Student: Which surface of the target does this binder cover?

Tutor: The target is a single-stranded DNA-binding protein from Holdemanella porci, and the minibinder lies across its beta strands and their connecting loops. All structures and binding changes here come from computer predictions, not experiments.

Student: Here are the sequences.

Target: MINRVILVGRLTKNPEIRKTPNGASICKFTLAVSRKVKAQGQPDADFISCVAWNKTADLMYQYLKKGSLIGIDGRLQTGKFTNNNGETIYTCDVMVESLQFLDKKEEAQNNDVNQEREMSYSEGGYPQW

Starting binder: ETLAERLAGMSPEELARQWMYYLMYAGDDPSIRRLFEEAFRRHGVSPEEIKRLLDDFMPRMAQ

The predicted pose of the binder on its target:
């Protein structure tokens, strides 16, 4: 049966990556997709839950940040899981099959994937006491 | 019904699916990881079989 989702939008947060016990990468993210018609009392965008895996997840973590513009092609997948409180959480995610970077960044060919993403402002050029 | 009670009633395939969803939505919490590992152990599922079950979830996602 037909199940296809094609979206263009911006990341709402910096990408975070998680590793499964079998070594796969997961990037769960929210895509903000602007609405064509803005309605009073309604949000200006739809916020779509998406999941990327492995190479796609790694590339997102390496090259994207909050506000990055991407195109995705994937499928809707529903599911459910039980949270820490024993509650059933029903889910609906776009499972990403392909991703296109839509921001122009001509210099970002060799980002160091081993570079720590954690902030080190306290270690930067700020004075020590 | 607690999470541990819910997991106890699941098949190994459903456990793997639930663990993948947990990783997607809730993150890698050591106490939750331990609950899943215990549930798999009760089914007699080896670490290698757990890995295979998790891998089976993913190939469908990569298509």
């Amino acid at each position: 049966m037909i199940n296809r989702v094609i979206l263009v939008g911006r990341l709402t947060k910096n990408p975070e990556i998680r590793k499964t016990p079998n070594g796969a990468s997961i990037c769960k993210f929210t895509l903000a997709v602007s609405r064509k018609v803005k309605a009073q009392g309604q949000p200006d965008a739809d916020f779509i839950s998406c999941v990327a895996w492995n190479k796609t997840a790694d590339l997102m973590y390496q090259y994207l940040k909050k506000g990055s513009l991407i195109g995705i092609d994937g499928r809707l997948q529903t599911g459910k899981f039980t949270n820490n409180n024993g509650e059933t959480i029903y889910t609906c995610d776009v499972m990403v099959e392909s991703l296109q970077f839509l921001d122009k960044k001509e210099e970002a060919q060799n980002n160091d994937v081993n570079q720590e993403r954690e902030m080190s402002y306290s270690e930067g050029g700020y004075p020590q006491w | 019904e607690t999470l541990a009670e819910r997991l106890a009633g699941m098949s190994p395939e459903e456990l793997a699916r639930q663990w993948m969803y947990y990783l997607m939505y809730a993150g890698d919490d050591p106490s939750i990881r331990r609950l899943f590992e215990e549930a798999f152990r009760r089914h007699g599922v080896s670490p290698e079989e757990i890995k295979r079950l998790l891998d089976d979830f993913m190939p469908r996602m990569a298509q």

Each trial mutates the template, meaning the best binder so far. The first changes Glu1 to Val and Tyr21 to Phe. What happens?

Tutor: Glu1 grazes target Asn85 and Gly86, while Tyr21, in the binder's second helix, rests against target Gly79 and Phe81. The pair is inferior by the score. No reliable binding arrangement emerges, so we cannot tell whether losing the tyrosine hydroxyl is responsible.

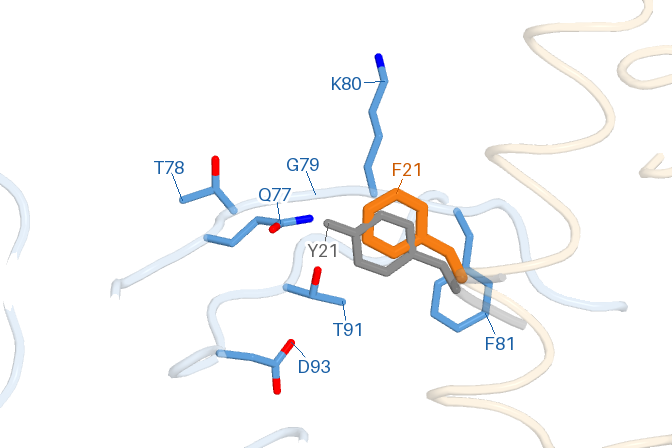
Tyr21 to Phe near target Gly79 and Phe81, with the old side chain gray, the new one orange and target residues blue. Only one of the repeated predictions is pictured each time, with dashes for its possible hydrogen bonds; only those that persist from model to model count as bonds in the text.

Student: What about Tyr21 to Arg alone?

Tutor: Replacing the ring that covers target Gly79 and Phe81 is predicted to diminish binding. Arginine reaches only Phe81. A flexible, charged chain probably fits poorly over the flat patch that glycine leaves.

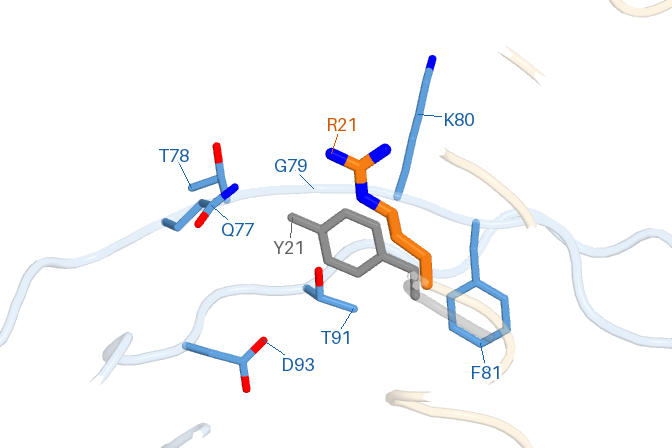
Tyr21 to Arg beside target Gly79 and Phe81.

Student: And Glu1 to Val with Met24 to Leu?

Tutor: Glu1 is peripheral, but Met24, in the second helix, nestles among target Ile26, Val51 and Trp53, its backbone hydrogen-bonding to target Arg18. The modelled interaction gets weaker. Val1 makes no lasting contact, and Leu24 gains target Lys28 but loses Trp53. That loss may matter, though either mutation could be responsible.

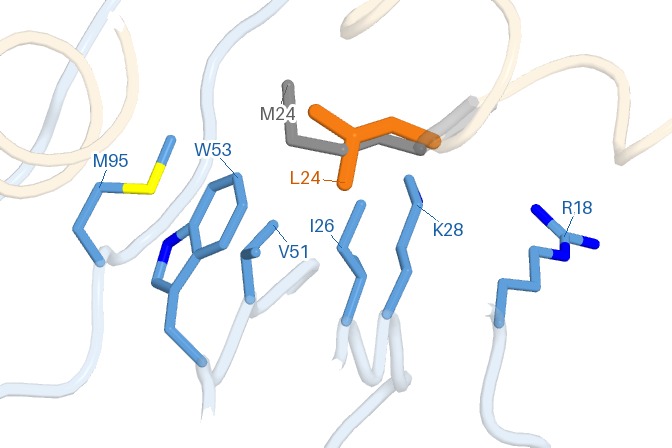
Met24 to Leu among target Ile26, Lys28, Val51 and Trp53.

Student: How about Trp19 to Tyr and Leu23 to Lys?

Tutor: In the same helix, Trp19 leans on target Pro21, while Leu23 touches target Thr20 and bonds to Arg18 through its backbone. This design is inferior by the score, and its placement is uncertain. A smaller ring might cover the proline less well, or lysine might be repelled by the nearby positive residues.

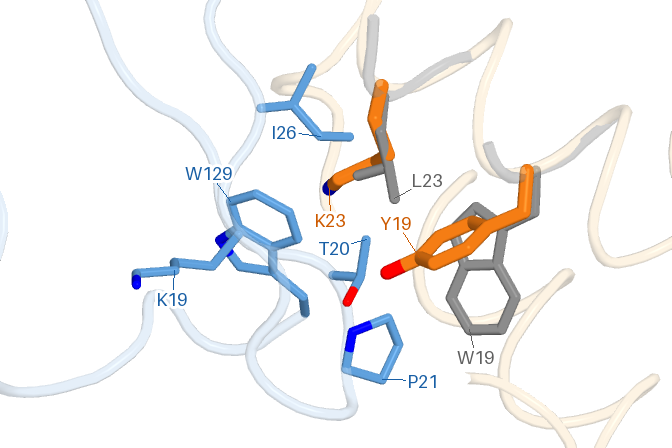
Trp19 to Tyr and Leu23 to Lys near target Lys19, Thr20 and Pro21.

Student: What does Met24 to Asn do?

Tutor: It puts an amide where methionine meets target Ile26, Val51 and Trp53. Predicted binding drops sharply, leaving no dependable pose. A short polar side chain probably cannot make up for shedding its water in this greasy pocket.

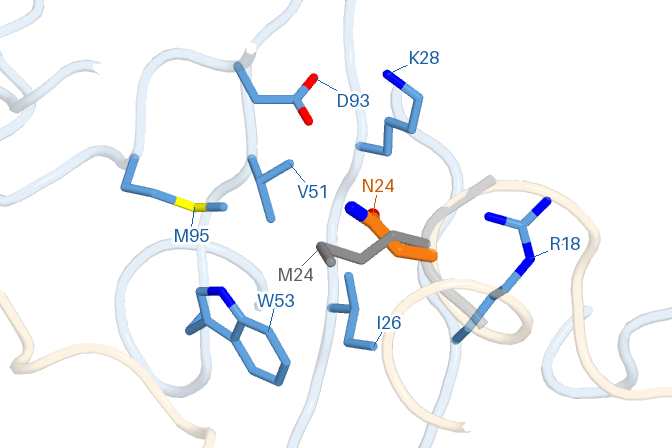
Met24 to Asn near target Ile26, Val51 and Trp53.

Student: And Met24 to Ile?

Tutor: Here a branched hydrocarbon replaces methionine in that pocket. It is predicted to boost binding, and Ile24 enters the template. It keeps target Ile26, Trp53 and the backbone bond to Arg18, trading Val51 for Lys28. Unlike leucine, it still reaches the tryptophan, suggesting that shape matters alongside hydrophobicity.

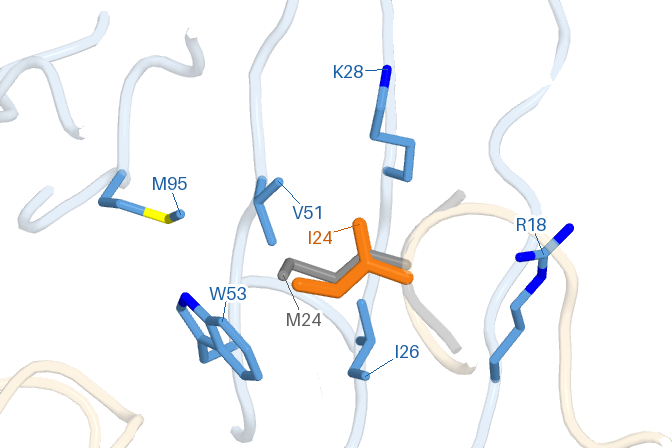
Met24 to Ile among target Ile26, Lys28 and Trp53.

Student: Next come Gln18 to Leu and Arg33 to Lys.

Tutor: Gln18, in the second helix, touches target Phe81 and hydrogen-bonds to the backbone of Lys80 and Thr82. Arg33, in the third, brushes target Pro21. The modelled interaction weakens. Leu18 keeps Phe81 but cannot form those bonds, a plausible cause, although Lys33 also loses steady contact.

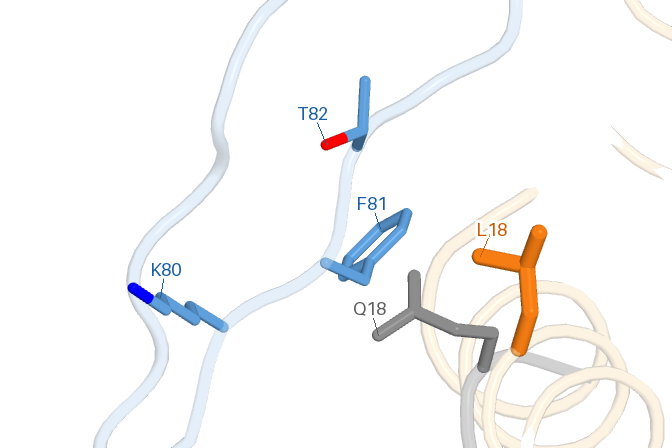
Gln18 to Leu beside target Lys80, Phe81 and Thr82.

Student: What does Tyr21 to Arg do on this template?

Tutor: The tyrosine now touches target Thr91 as well as Gly79 and Phe81. Arginine is again inferior by the score. It lies against target Lys80 and Phe81, leaving Gly79 and Thr91, which again suggests a poorer fit than the ring's.

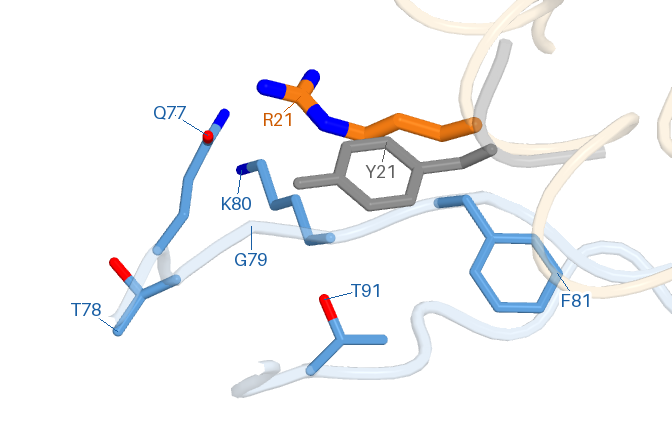
Tyr21 to Arg near target Gly79, Lys80, Phe81 and Thr91.

Student: And Leu23 to Glu with Lys51 to Leu?

Tutor: Leu23 covers target Thr20 and Pro21, and Lys51, in the fourth helix, lies against target Asn22. Together they are predicted to diminish binding. Both replacements keep those partners, so the contacts offer little explanation. Glutamate may be uncomfortable against a largely nonpolar patch.

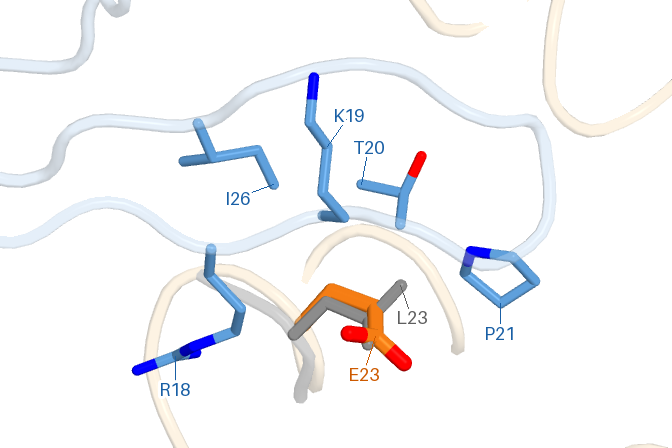
Leu23 to Glu beside target Arg18, Thr20 and Pro21.

Student: What about Tyr25 to Ala and Asp28 to Ala?

Tutor: Tyr25, in the second helix, touches target Lys28, Phe81, Thr91 and Asp93, hydrogen-bonding to the last. The binder's Asp28 sits in a loop without a steady partner. The modelled interaction gets much weaker. Ala25 retains only Phe81, and neighboring Ile24 loses target Ile26 and Lys28. Losing the ring is a plausible cause, but removing the aspartate could also matter.

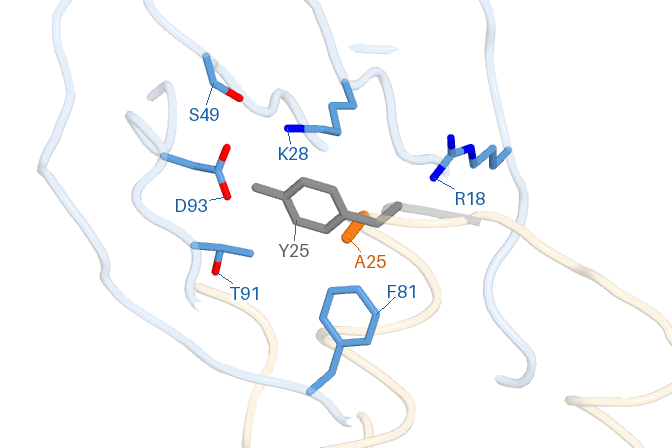
Tyr25 to Ala near target Lys28, Phe81, Thr91 and Asp93.

Student: Then Trp19 to Leu and Tyr22 to Phe?

Tutor: Trp19 rests on target Pro21. Tyr22 lies along target Phe81, Thr82 and Asn83, hydrogen-bonding to the backbone from Thr82 to Asn84. The result is far inferior by the score, with no trustworthy placement. Phenylalanine lacks the hydroxyl and leucine offers the proline less surface, so either might contribute.

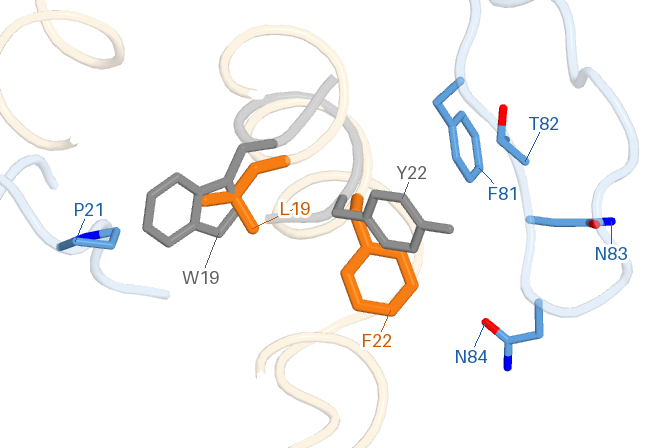
Trp19 to Leu and Tyr22 to Phe near target Pro21 and Phe81 through Asn84.

Student: What if the only mutation is Asp28 to Gln?

Tutor: This neutralizes the loop residue with no steady target contact. It is predicted to diminish binding greatly. Gln28 skims target Arg18 and Lys19, while binder Arg6 and Gln18 lose hydrogen bonds and Phe57 leaves target Trp53. Aspartate may attract those positive residues from a distance or hold the loop in shape, so its removal may have hurt the alanine pair too.

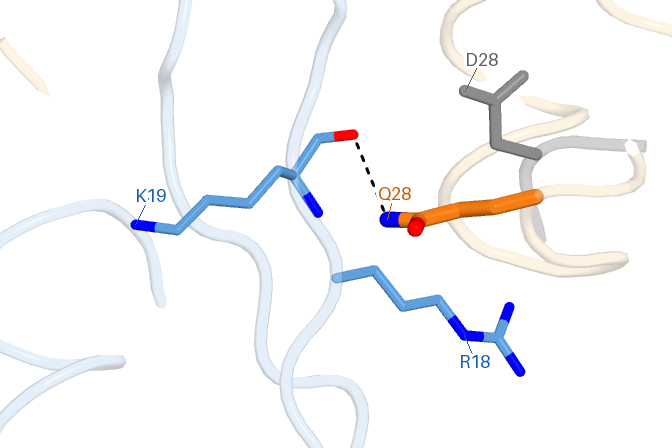
Asp28 to Gln near target Arg18 and Lys19.

Student: How does Tyr25 to His fare?

Tutor: A smaller ring replaces the one that touches target Lys28, Phe81 and Thr91 and bonds to Asp93. The score is essentially unchanged, and the template stays. Histidine preserves those contacts, so a ring that can hydrogen-bond seems sufficient.

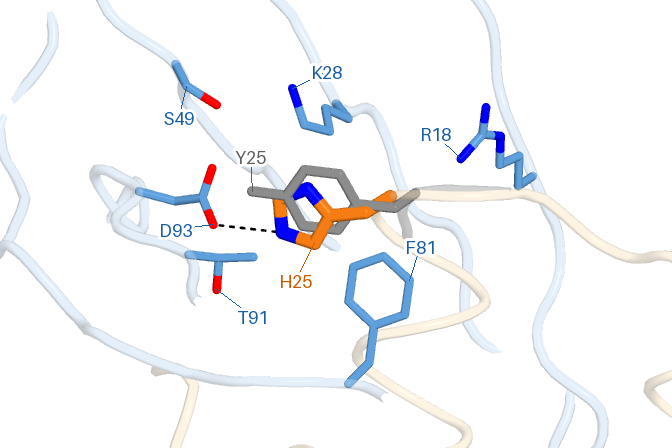
Tyr25 to His beside target Lys28, Phe81, Thr91 and Asp93.

Student: And Lys51 to Gln?

Tutor: That removes a charge from the residue against target Asn22. The modelled interaction becomes far weaker. Gln51 still touches Asn22, but binder Leu54 loses it and Leu23 loses target Pro21. Both replacements tried here remove the positive charge, which may matter, though the contacts do not show why.

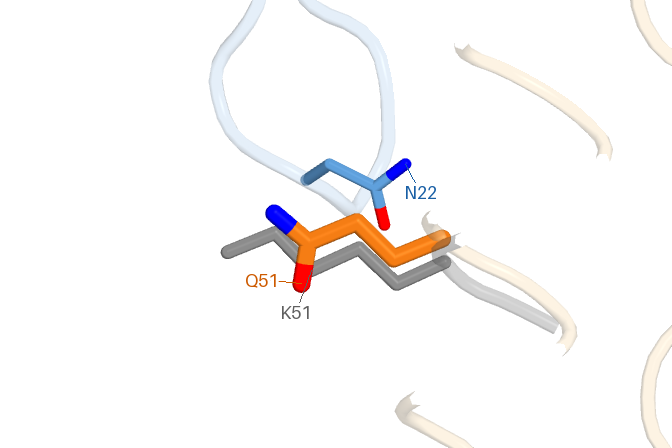
Lys51 to Gln beside target Asn22.

Student: What about Met20 to Ile and Gln63 to Leu?

Tutor: Met20, in the second helix, spans target Thr20 and Trp53, while terminal Gln63 grazes target Asn54. This pair is inferior by the score. Ile20 keeps both partners and Leu63 brushes target Glu97, but binder Leu23 and Phe57 lose contacts. Branching at position 20 may shift the fit, though neither mutation is isolated.

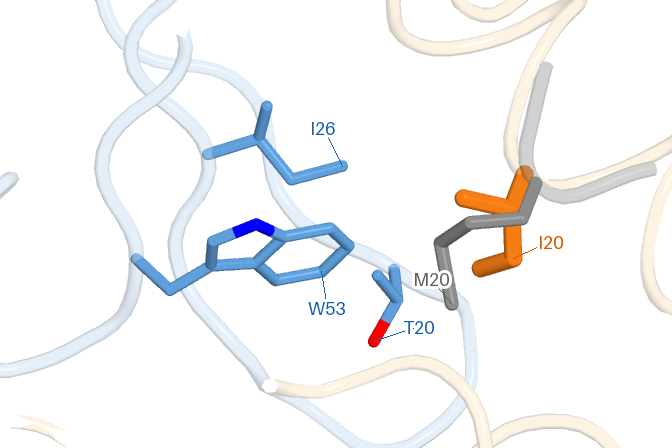
Met20 to Ile near target Thr20 and Trp53.

Student: Suppose Tyr25 to His comes with Glu37 to Leu.

Tutor: Tyr25 is the ring bonded to target Asp93, and Glu37, in the third helix, has no regular target partner. The modelled interaction gets stronger, and both join the template. His25 keeps the Asp93 bond, and binder Tyr21 gains one to the backbone of target Thr78. Histidine alone was neutral, so Leu37 or the combination appears responsible. Leu37 makes no steady contact either, so it might act by stabilizing the binder.

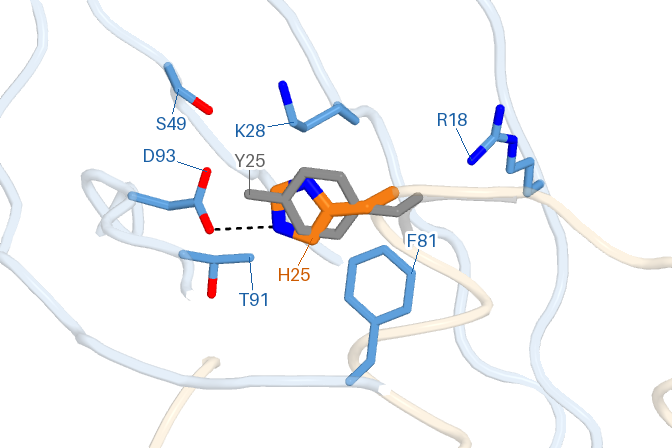
Tyr25 to His near target Lys28, Phe81, Thr91 and Asp93.

Student: And Gln18 to Leu with Tyr21 to Leu?

Tutor: Gln18 now hydrogen-bonds to target Thr82. Tyr21 bonds to target Thr78 and covers Gly79 through Phe81. The combination is predicted to diminish binding. Leu18 keeps only Phe81, while Leu21 keeps Gly79 and Lys80. Neither side chain can hydrogen-bond, probably a drawback along this exposed backbone.

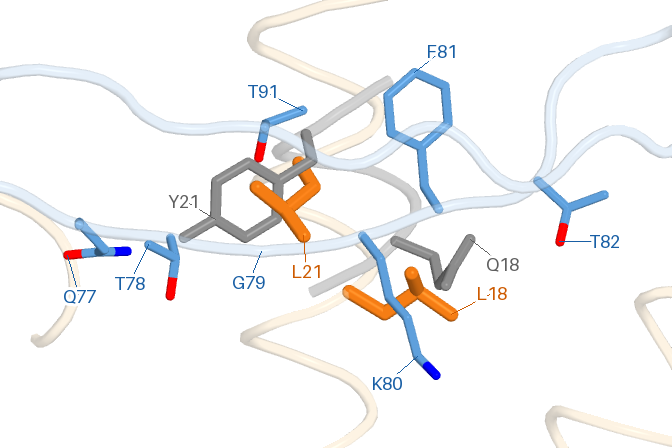
Gln18 to Leu and Tyr21 to Leu along target Thr78 through Thr82.

Student: What of Leu23 to Phe and Met58 to Gln?

Tutor: Leu23 covers target Thr20 and Pro21, and Met58, in the binder's tail, touches target Ala24 and Trp53. Predicted binding holds about level, so neither is kept. Phe23 spreads onto target Arg18 and Lys19, while Gln58 exchanges Ala24 for a hydrogen bond to target Asn54. Both may be tolerated, or their effects may cancel.

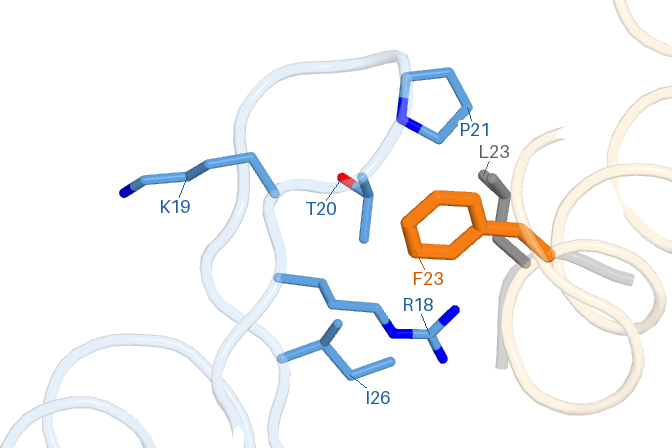
Leu23 to Phe beside target Arg18, Lys19, Thr20 and Pro21.

Student: And Gln18 to Asn with Phe57 to Ala?

Tutor: Gln18 touches target Phe81 and bonds to Thr82, while Phe57, in the fourth helix, leans on target Trp53. This design is superior by the score and becomes the template. Asn18 preserves the Thr82 bonds. Ala57 has no steady contact, but binder Pro59 gains target Met95. Removing the ring may let the tail settle differently, though the credit cannot be divided.

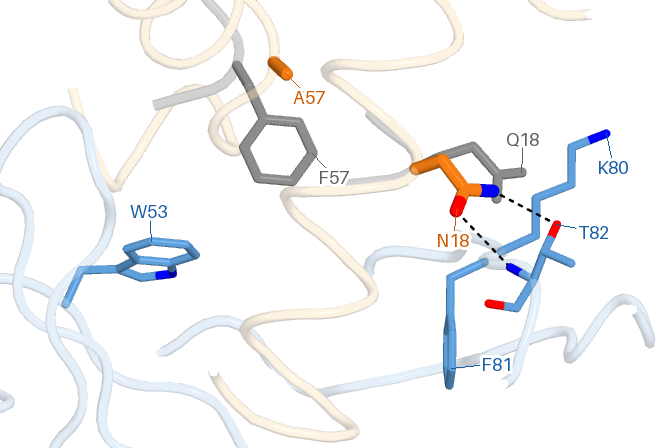
Gln18 to Asn and Phe57 to Ala near target Trp53, Phe81 and Thr82.

Student: Which design is best overall?

Tutor: That one, carrying Asn18, Ile24, His25, Leu37 and Ala57. It is far superior to the start by the score, with a confidently predicted interface.

Final binder: ETLAERLAGMSPEELARNWMYYLIHAGDDPSIRRLFLEAFRRHGVSPEEIKRLLDDAMPRMAQ

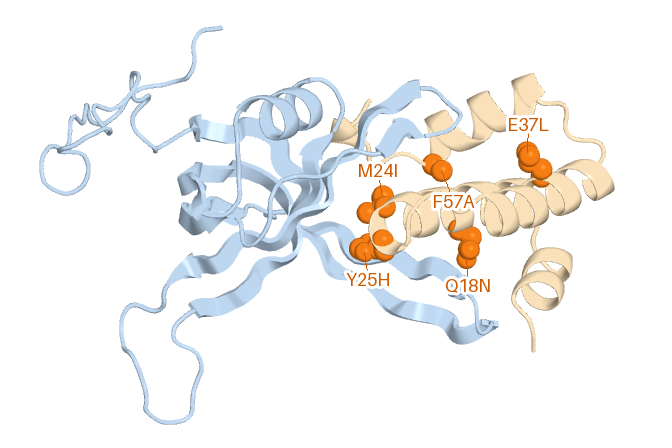
The final complex, with the target pale blue, the binder pale orange and side chains that differ from the start as orange spheres.

Student: So what does this target want from a binder?

Tutor: The predictions favor an interface centered on the binder's second helix. Position 24 needs a hydrophobic side chain reaching target Ile26 and Trp53, with isoleucine the best tried. Around target Phe81, they favor an amide at 18 bonding to Thr82, tyrosine at 21, and a ring at 25 bonding to Asp93. Trp19, Met20, Tyr22 and a nonpolar residue at 23 look worth keeping, though that evidence comes from paired mutations.

They also favor retaining Asp28 and Lys51, despite their sparse contacts. What they discourage is asparagine in the position 24 pocket, arginine at 21 and, more tentatively, charge at 23 or replacing the hydrogen-bonding side chains around Phe81 with purely nonpolar ones.